User: What is the target, and where does the binder sit?

Reply: It is a DUF937 domain-containing protein from Pseudomonadota, possibly just one domain. The site is a largely nonpolar helical surface bordered by loops. Every structure and binding effect discussed here is a computational prediction, not a measurement.

User: Here is the target: MGLLDSLVGGAVGAGLAVAAQRILEQHGGVQGVVNQMQQHGLGDTVRSWVSTGPNLPITAEQIHQVFGSGTIDEIARRAGMNPQQLTQQLAQFFPQAIDHLTPNGQVPPSNPAT

And the starting 80-residue minibinder, our first template: SSPKEQARRIAKKALEEAMERLDKIKDEKKKESKKRFAEAFLAFMEKKMVKELEESEDKEKVKKAYREDFKDFIEALISQ

Predicted complex (target, then binder):
């Protein structure tokens, strides 16, 4: 009954968290995500998240370009979530997550051999 | 109390429970990584909850949904 199930507003959070955590783990944590975004031409975007000041947005399409859709689709299926909605939630969460996880405003050093 | 205060209290309680559960993890790198992630996620969800509480006609239903979602989050966080 109702337009949404009993999980309105808050219910998608666990799925979002699992997806975000798995993407972080798959790419080598915050450091790896920053590096991956730099490699995909989103260096200015990820720098805005690390530094003080306004965060530049990332789109759902850019999430897919940087991280692929496989993990997102799997987690969405397991959680009973719409994959596009989960991707959009990731696009909203990642700027805040990276900002919070880099309180010193530093982009972690990358491996010189990469 | 205001929607901001209600959201802060619910998110703080969830974070405290998460930290208690995470303190039992023996791998120090894994423990610290999960603690920082929990802090980031619950801060994000607190902001989202404030907006939903301000817009809702049934604030108790919103708070109940977030408390239940946070229980699921903590179990998922610990199980990984």
């Amino acid at each position: 009954m109702g337009l949404l199930d009993s999980l309105v507003g808050g219910a998608v959070g666990a799925g979002l968290a699992v997806a975000a955590q798995r993407i972080l783990e798959q790419h080598g944590g915050v450091q790896g995500v920053v590096n991956q975004m730099q490699q995909h031409g989103l260096g200015d975007t990820v720098r805005s998240w690390v530094s003080t000041g306004p965060n530049l947005p990332i789109t759902a399409e850019q999430i897919h370009q940087v991280f692929g859709s496989g993990t997102i689709d799997e987690i969405a299926r397991r959680a009973g979530m719409n994959p596009q909605q989960l991707t959009q939630q990731l696009a909203q969460f990642f700027p805040q997550a990276i900002d919070h996880l880099t309180p010193n405003g530093q982009v972690p050093p990358s491996n010189p051999a990469t | 109390s205001s929607p901001k205060e209600q959201a802060r209290r619910i998110a703080k309680k969830a974070l405290e429970e998460a930290m208690e559960r995470l303190d039992k993890i023996k791998d120090e790198k894994k423990k610290e990584s999960k603690k920082r992630f929990a802090e980031a996620f619950l801060a994000f969800m607190e902001k989202k909850m404030v907006k939903e509480l301000e817009e809702s006609e049934d604030k108790e239903k919103v708070k109940k949904a977030y408390r239940e979602d946070f229980k699921d989050f903590i179990e998922a966080l610990i199980s990984q």

What do the binder mutations Phe44Gln, Asp72Trp and Gln80Tyr do?

Reply: Phe44, in helix 2, lies against target Leu16, Gln92, Phe93 and Gln96. Asp72 grazes target Ala14, and Gln80 hydrogen-bonds to target Gln21. The mutant shows a large predicted loss, with no reliable pose. Removing a ring from a nonpolar patch is a plausible cause.

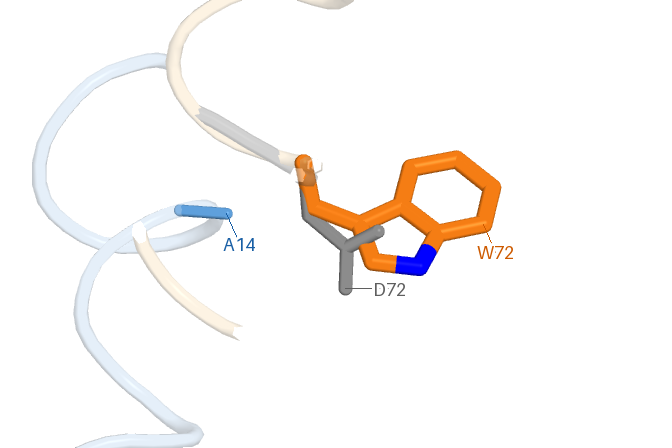
Asp72Trp near target Ala14, overlaid on the template pose, with the old side chain gray, the new orange and target residues blue. In every panel, a dashed line is a polar contact in that particular model; the text follows the consensus of the predictions, so the two can differ.

User: What about Arg36Ser, Tyr66Ile and Leu77Phe?

Reply: Arg36 rests on target Leu101, Tyr66 on target Gly9, and Leu77 brushes target Gln21. This is a much poorer predicted binder. The pose moves, and although Phe77 meets Gln21, Ser36 hardly reaches the target and Ile66 has no lasting contact. The shorter side chains probably leave gaps.

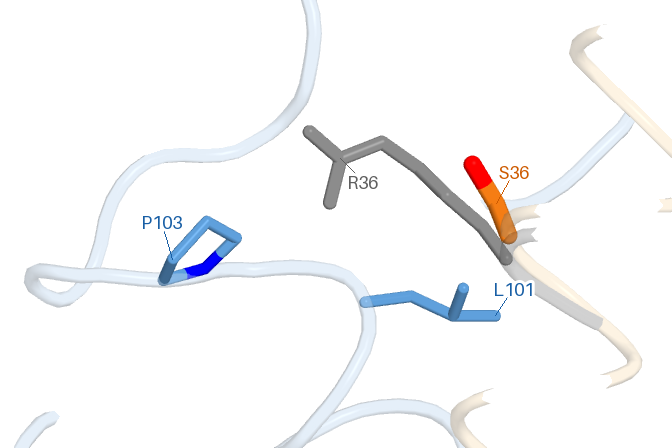
Arg36Ser beside target Leu101 and Pro103.

User: And Arg36Tyr with Phe44Ser?

Reply: Arg36 covers target Leu101, and Phe44 the patch around target Phe93. The calculation strongly disfavors the pair and finds no dependable arrangement. Serine probably cannot fill the ring's space, though Tyr36 may contribute.

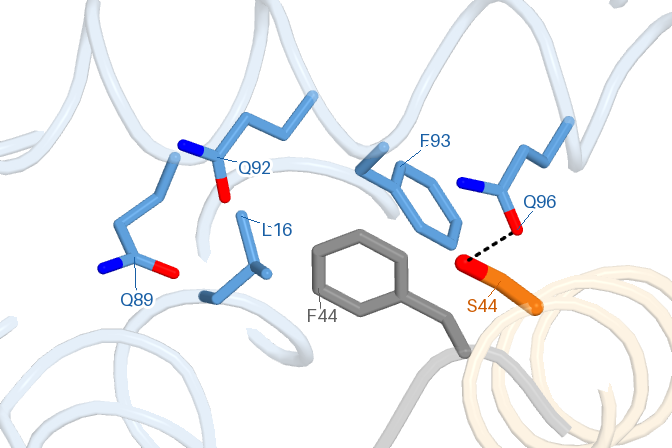
Phe44Ser facing target Leu16, Gln92, Phe93 and Gln96.

User: How do Phe41Tyr, Ala43Ser and Ala65Leu fare?

Reply: Phe41 contacts target Gly13, Leu16, Ala17 and Phe93. Ala43 has no regular partner, and Ala65 skims target Val8. Together they give a predicted gain and become the template. In a shifted pose, Tyr41 hydrogen-bonds to the target's Gly13 backbone and Ser43 to its Gln96, while Leu65 grazes its Val12. The hydroxyls may help by adding polar contacts while keeping a ring on Phe93.

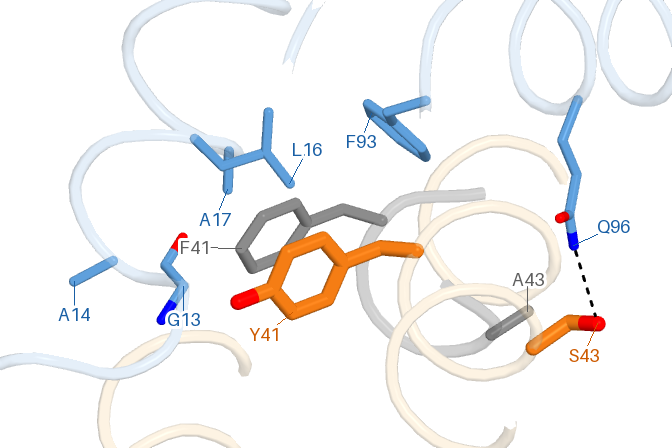
Phe41Tyr and Ala43Ser with target Gly13, Ala17, Phe93 and Gln96.

User: What happens with Phe37Tyr, Glu39Phe and Asp69Tyr?

Reply: Phe37 sits among target Ala17, Ala20, Gln21 and Phe93, and Glu39 just reaches target His100. Asp69, in helix 3, touches target Val12 and hydrogen-bonds to the Gly13 backbone. The predicted loss is large, and no trustworthy pose emerges. Tyr37 may bury a hydroxyl, and Tyr69 may crowd the loop.

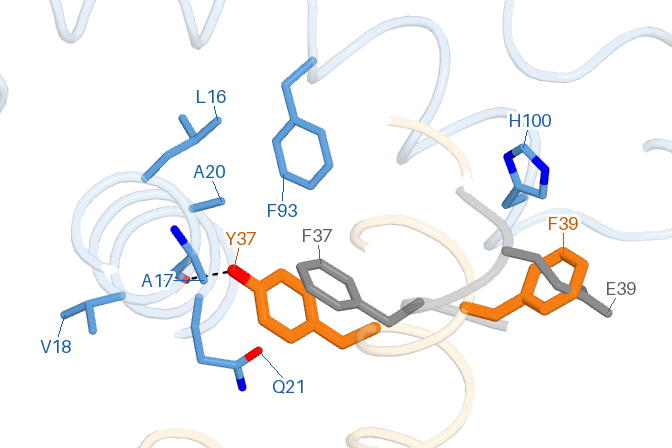
Phe37Tyr and Glu39Phe with target Ala17, Ala20, Gln21, Phe93 and His100.

User: Consider Met45Ile, Phe73Trp and Gln80Tyr.

Reply: Met45 leans on target Val12, Phe73 on target Ala17, and Gln80 bonds to target Gln21. The mutant is heavily disfavored by the calculation. Ile45 only skims target Gly13, but Trp73 adds target Ala14, and Tyr80 contacts target Val18 and hydrogen-bonds to Arg22. Losing methionine's flexible reach might outweigh those additions.

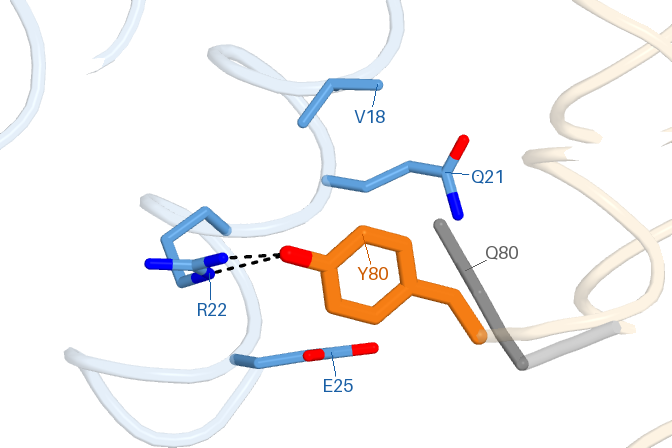
Gln80Tyr near target Val18, Gln21 and Arg22, with the template overlaid on the mutant pose.

User: What of Met45Phe, Leu77Lys and Gln80Glu?

Reply: Met45 touches target Val12, while Leu77 grazes target Gln21 and Gln80 bonds to it. The result is a far poorer predicted binder. Phe45 spans the target's Val12 and Leu16, Lys77 lies on its Gln21, and Glu80 disengages. These contacts do not readily explain so large a drop.

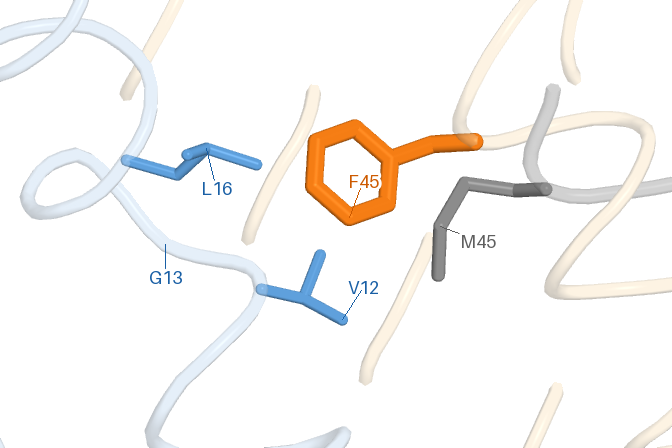
Met45Phe beside target Val12, Gly13 and Leu16.

User: And Phe37Leu, Asp69Glu and Phe73Tyr?

Reply: Phe37 bridges target Ala17, Ala20, Gln21 and Phe93, Asp69 bonds to the target's Gly13 backbone, and Phe73 covers its Ala17. A large predicted loss follows. The binder shifts, Glu69 bonds to the target's Val12 and Gly13 backbone, and Tyr73 stays on Ala17. Leu37 loses both alanines, suggesting that it underfills the hollow.

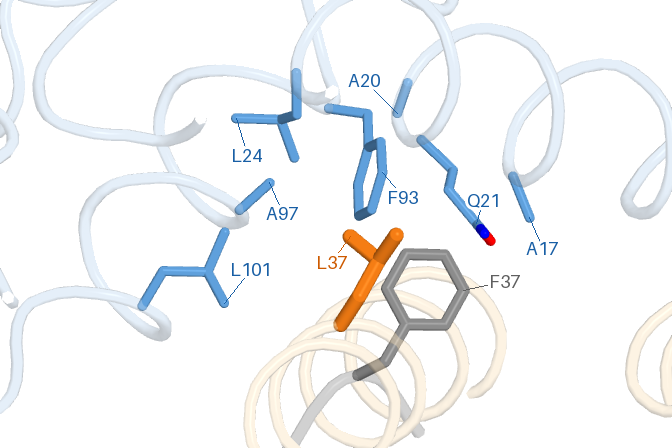
Phe37Leu among target Ala17, Ala20, Gln21 and Phe93.

User: What do Glu39Phe and Lys47Arg do?

Reply: Glu39 and Lys47 only brush target His100 and Gln96, respectively. The calculation favors this mutant, which becomes the template. Phe39 settles against His100, and Arg47 hydrogen-bonds to Gln96. A ring suits histidine's flat face and arginine offers several donors, so either could help. Phe39's earlier showing may therefore reflect its companion mutations.

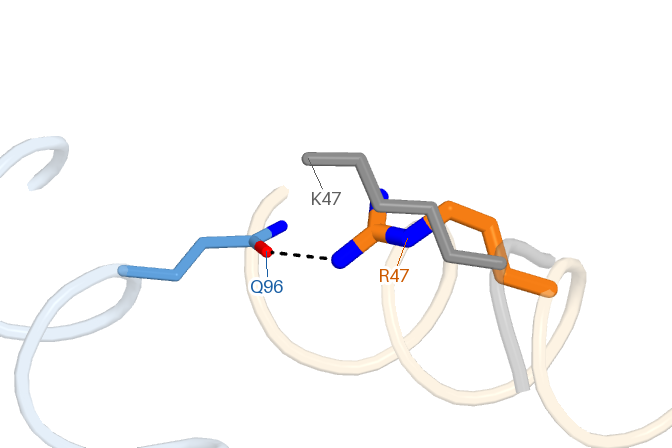
Lys47Arg beside target Gln96.

User: How about Glu68Tyr and Leu77Asn?

Reply: Glu68 has no stable contact, and Leu77 grazes target Gln21. Predicted binding is essentially unchanged, so the template stays. Tyr68 finds no partner, and Asn77 skims target Ala17, Val18 and Gln21. Binder Gln80 loses its hydrogen bond, which suggests that bond matters little.

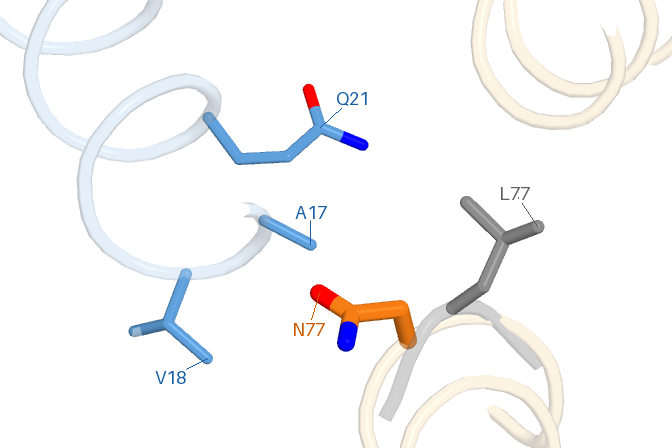
Leu77Asn near target Ala17, Val18 and Gln21.

User: And Lys29Tyr, Lys31Arg and Tyr41Phe?

Reply: Neither lysine holds the target, while Tyr41 bonds to its Gly13 backbone and contacts its Leu16, Ala17 and Phe93. This mutant is a much poorer predicted binder. Tyr29 reaches target Pro109 and Pro112, and Arg31 stays free. Phe41 still packs but cannot make the bond, the pose moves, and binder Ser43 releases target Gln96. The missing hydroxyl may have helped position the helix.

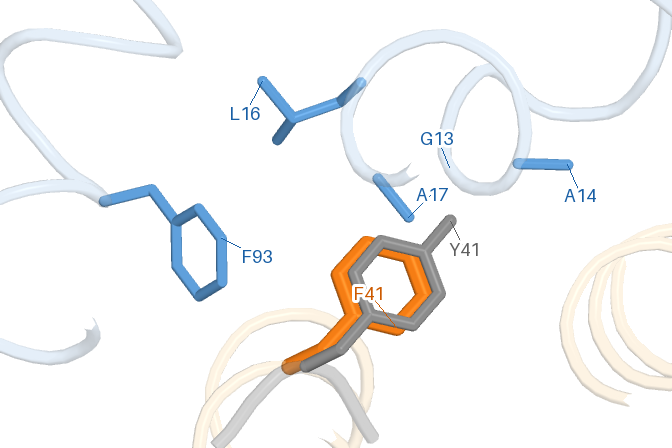
Tyr41Phe with target Gly13, Leu16, Ala17 and Phe93.

User: What about Lys29Tyr with Asp69Gln?

Reply: Lys29 is unengaged, and Asp69 now touches target Val12 and Gly13 and bonds to the Ala14 backbone. There is a predicted loss. Tyr29 bonds to the target's Pro109 and Asn111 backbone, but Gln69 contacts its Ala11 and Gly13 without hydrogen bonding. Binder Ser43 also loses its bond. Aspartate's short carboxylate may fit best where the target's loop enters a helix.

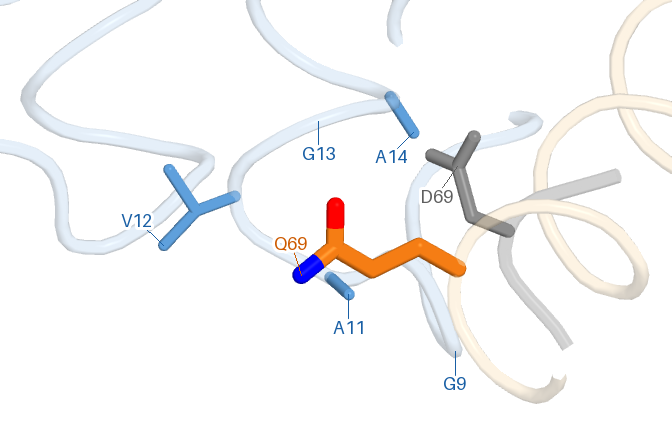
Asp69Gln beside target Ala11, Val12, Gly13 and Ala14.

User: And Lys29Tyr with Ser33Tyr and Lys48Gln?

Reply: Lys29 is free, Ser33 grazes target Leu101, and Lys48 brushes target Val12 and Gln89. This is a better predicted binder and becomes the template. Tyr29 bonds to the target's Pro109 backbone, Tyr33 covers its Leu101, and Gln48 meets its Leu3. The pose shifts, moving binder Met45 from target Val12 to Leu3 and Leu4, and Tyr41 loses its backbone bond. Broader nonpolar coverage probably compensates.

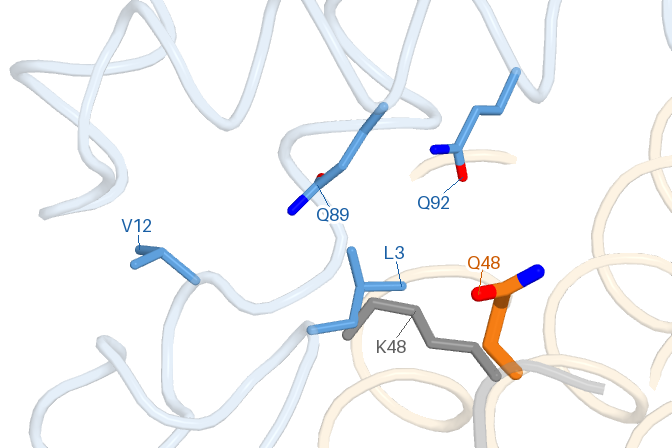
Lys48Gln with target Leu3, Val12 and Gln89.

User: What do Glu52Asp and Glu68Asp change?

Reply: Glu52 touches target Gly2 and Leu3, bonding to the latter's backbone, and Glu68 skims target Gly10. The calculation sees no real difference, and the template stands. Neither aspartate holds the target, and binder Met45 and Leu65 lose their N-terminal contacts, while Tyr41 regains its bond. That end of the target seems to offer optional contacts.

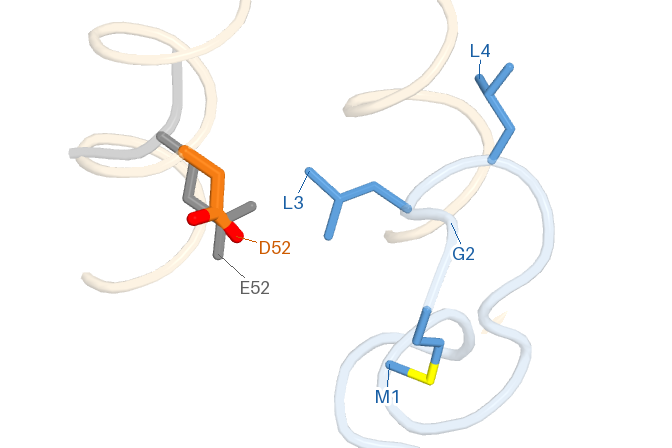
Glu52Asp near target Gly2, Leu3 and Leu4.

User: How do Tyr33Val, Ser56Arg and Leu65Trp fare?

Reply: Tyr33 lies on target Leu101, Leu65 on target Leu4, and Ser56, in a loop, has no partner. They produce a large predicted loss. Val33 keeps Leu101, Arg56 forms a salt bridge with target Asp5, and Trp65 spans target Leu4 and Val12. However, binder Tyr41 leaves target Ala17 and Phe44 leaves target Leu16, so peripheral additions may come at the center's expense.

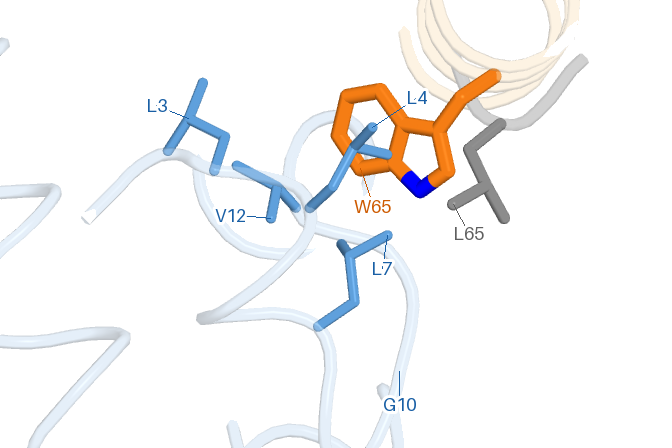
Leu65Trp beside target Leu4 and Val12.

User: And Phe44Pro, Lys61Leu and Phe73Ala?

Reply: Phe44 contacts target Leu16, Gln92 and Phe93, Lys61 grazes target Asp5, and Phe73 covers target Ala17. The calculation strongly disfavors this mutant and yields no credible pose. Two interface rings disappear, and proline probably distorts helix 2.

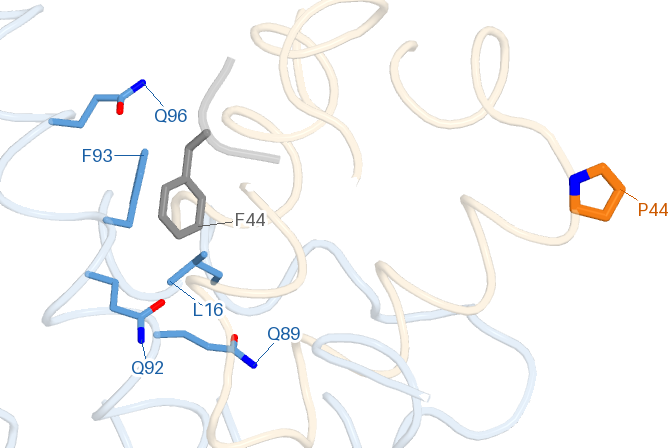
Phe44Pro facing target Leu16, Gln92 and Phe93, overlaid on the template pose.

User: Which design comes out best?

Reply: The one carrying Lys29Tyr, Ser33Tyr, Glu39Phe, Phe41Tyr, Ala43Ser, Lys47Arg, Lys48Gln and Ala65Leu. It is a far better predicted binder than the start, with a confidently modelled interface.

Its sequence is: SSPKEQARRIAKKALEEAMERLDKIKDEYKKEYKKRFAFAYLSFMERQMVKELEESEDKEKVKKLYREDFKDFIEALISQ

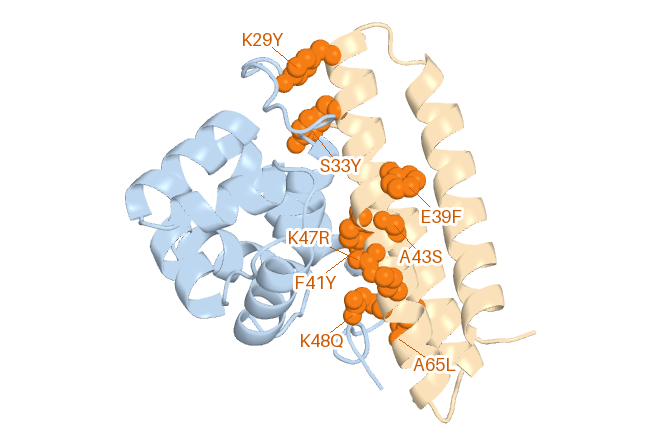
The final complex, with the target pale blue, the binder pale orange and side chains that differ from the start as orange spheres.

User: So what does this target want from a binder?

Reply: The predictions favor an aromatic center, with binder Phe37, Tyr41, Phe44 and Phe73 covering the surface around target Leu16, Ala17 and Phe93. Beside it, they favor rings at binder positions 33 and 39 against target Leu101 and His100, and hydrogen-bond donors at 43 and 47 for target Gln96. They also favor keeping the short Asp69 at the target's Ala14 backbone, the long Arg36 and the flexible Met45.

They disfavor mutants that put small or polar residues or proline at 44, replace Phe37 or Phe73, or lengthen Asp69. Extra edge contacts do not appear to offset a disturbed center. Since the mutations come in groups, each single-position preference remains an inference.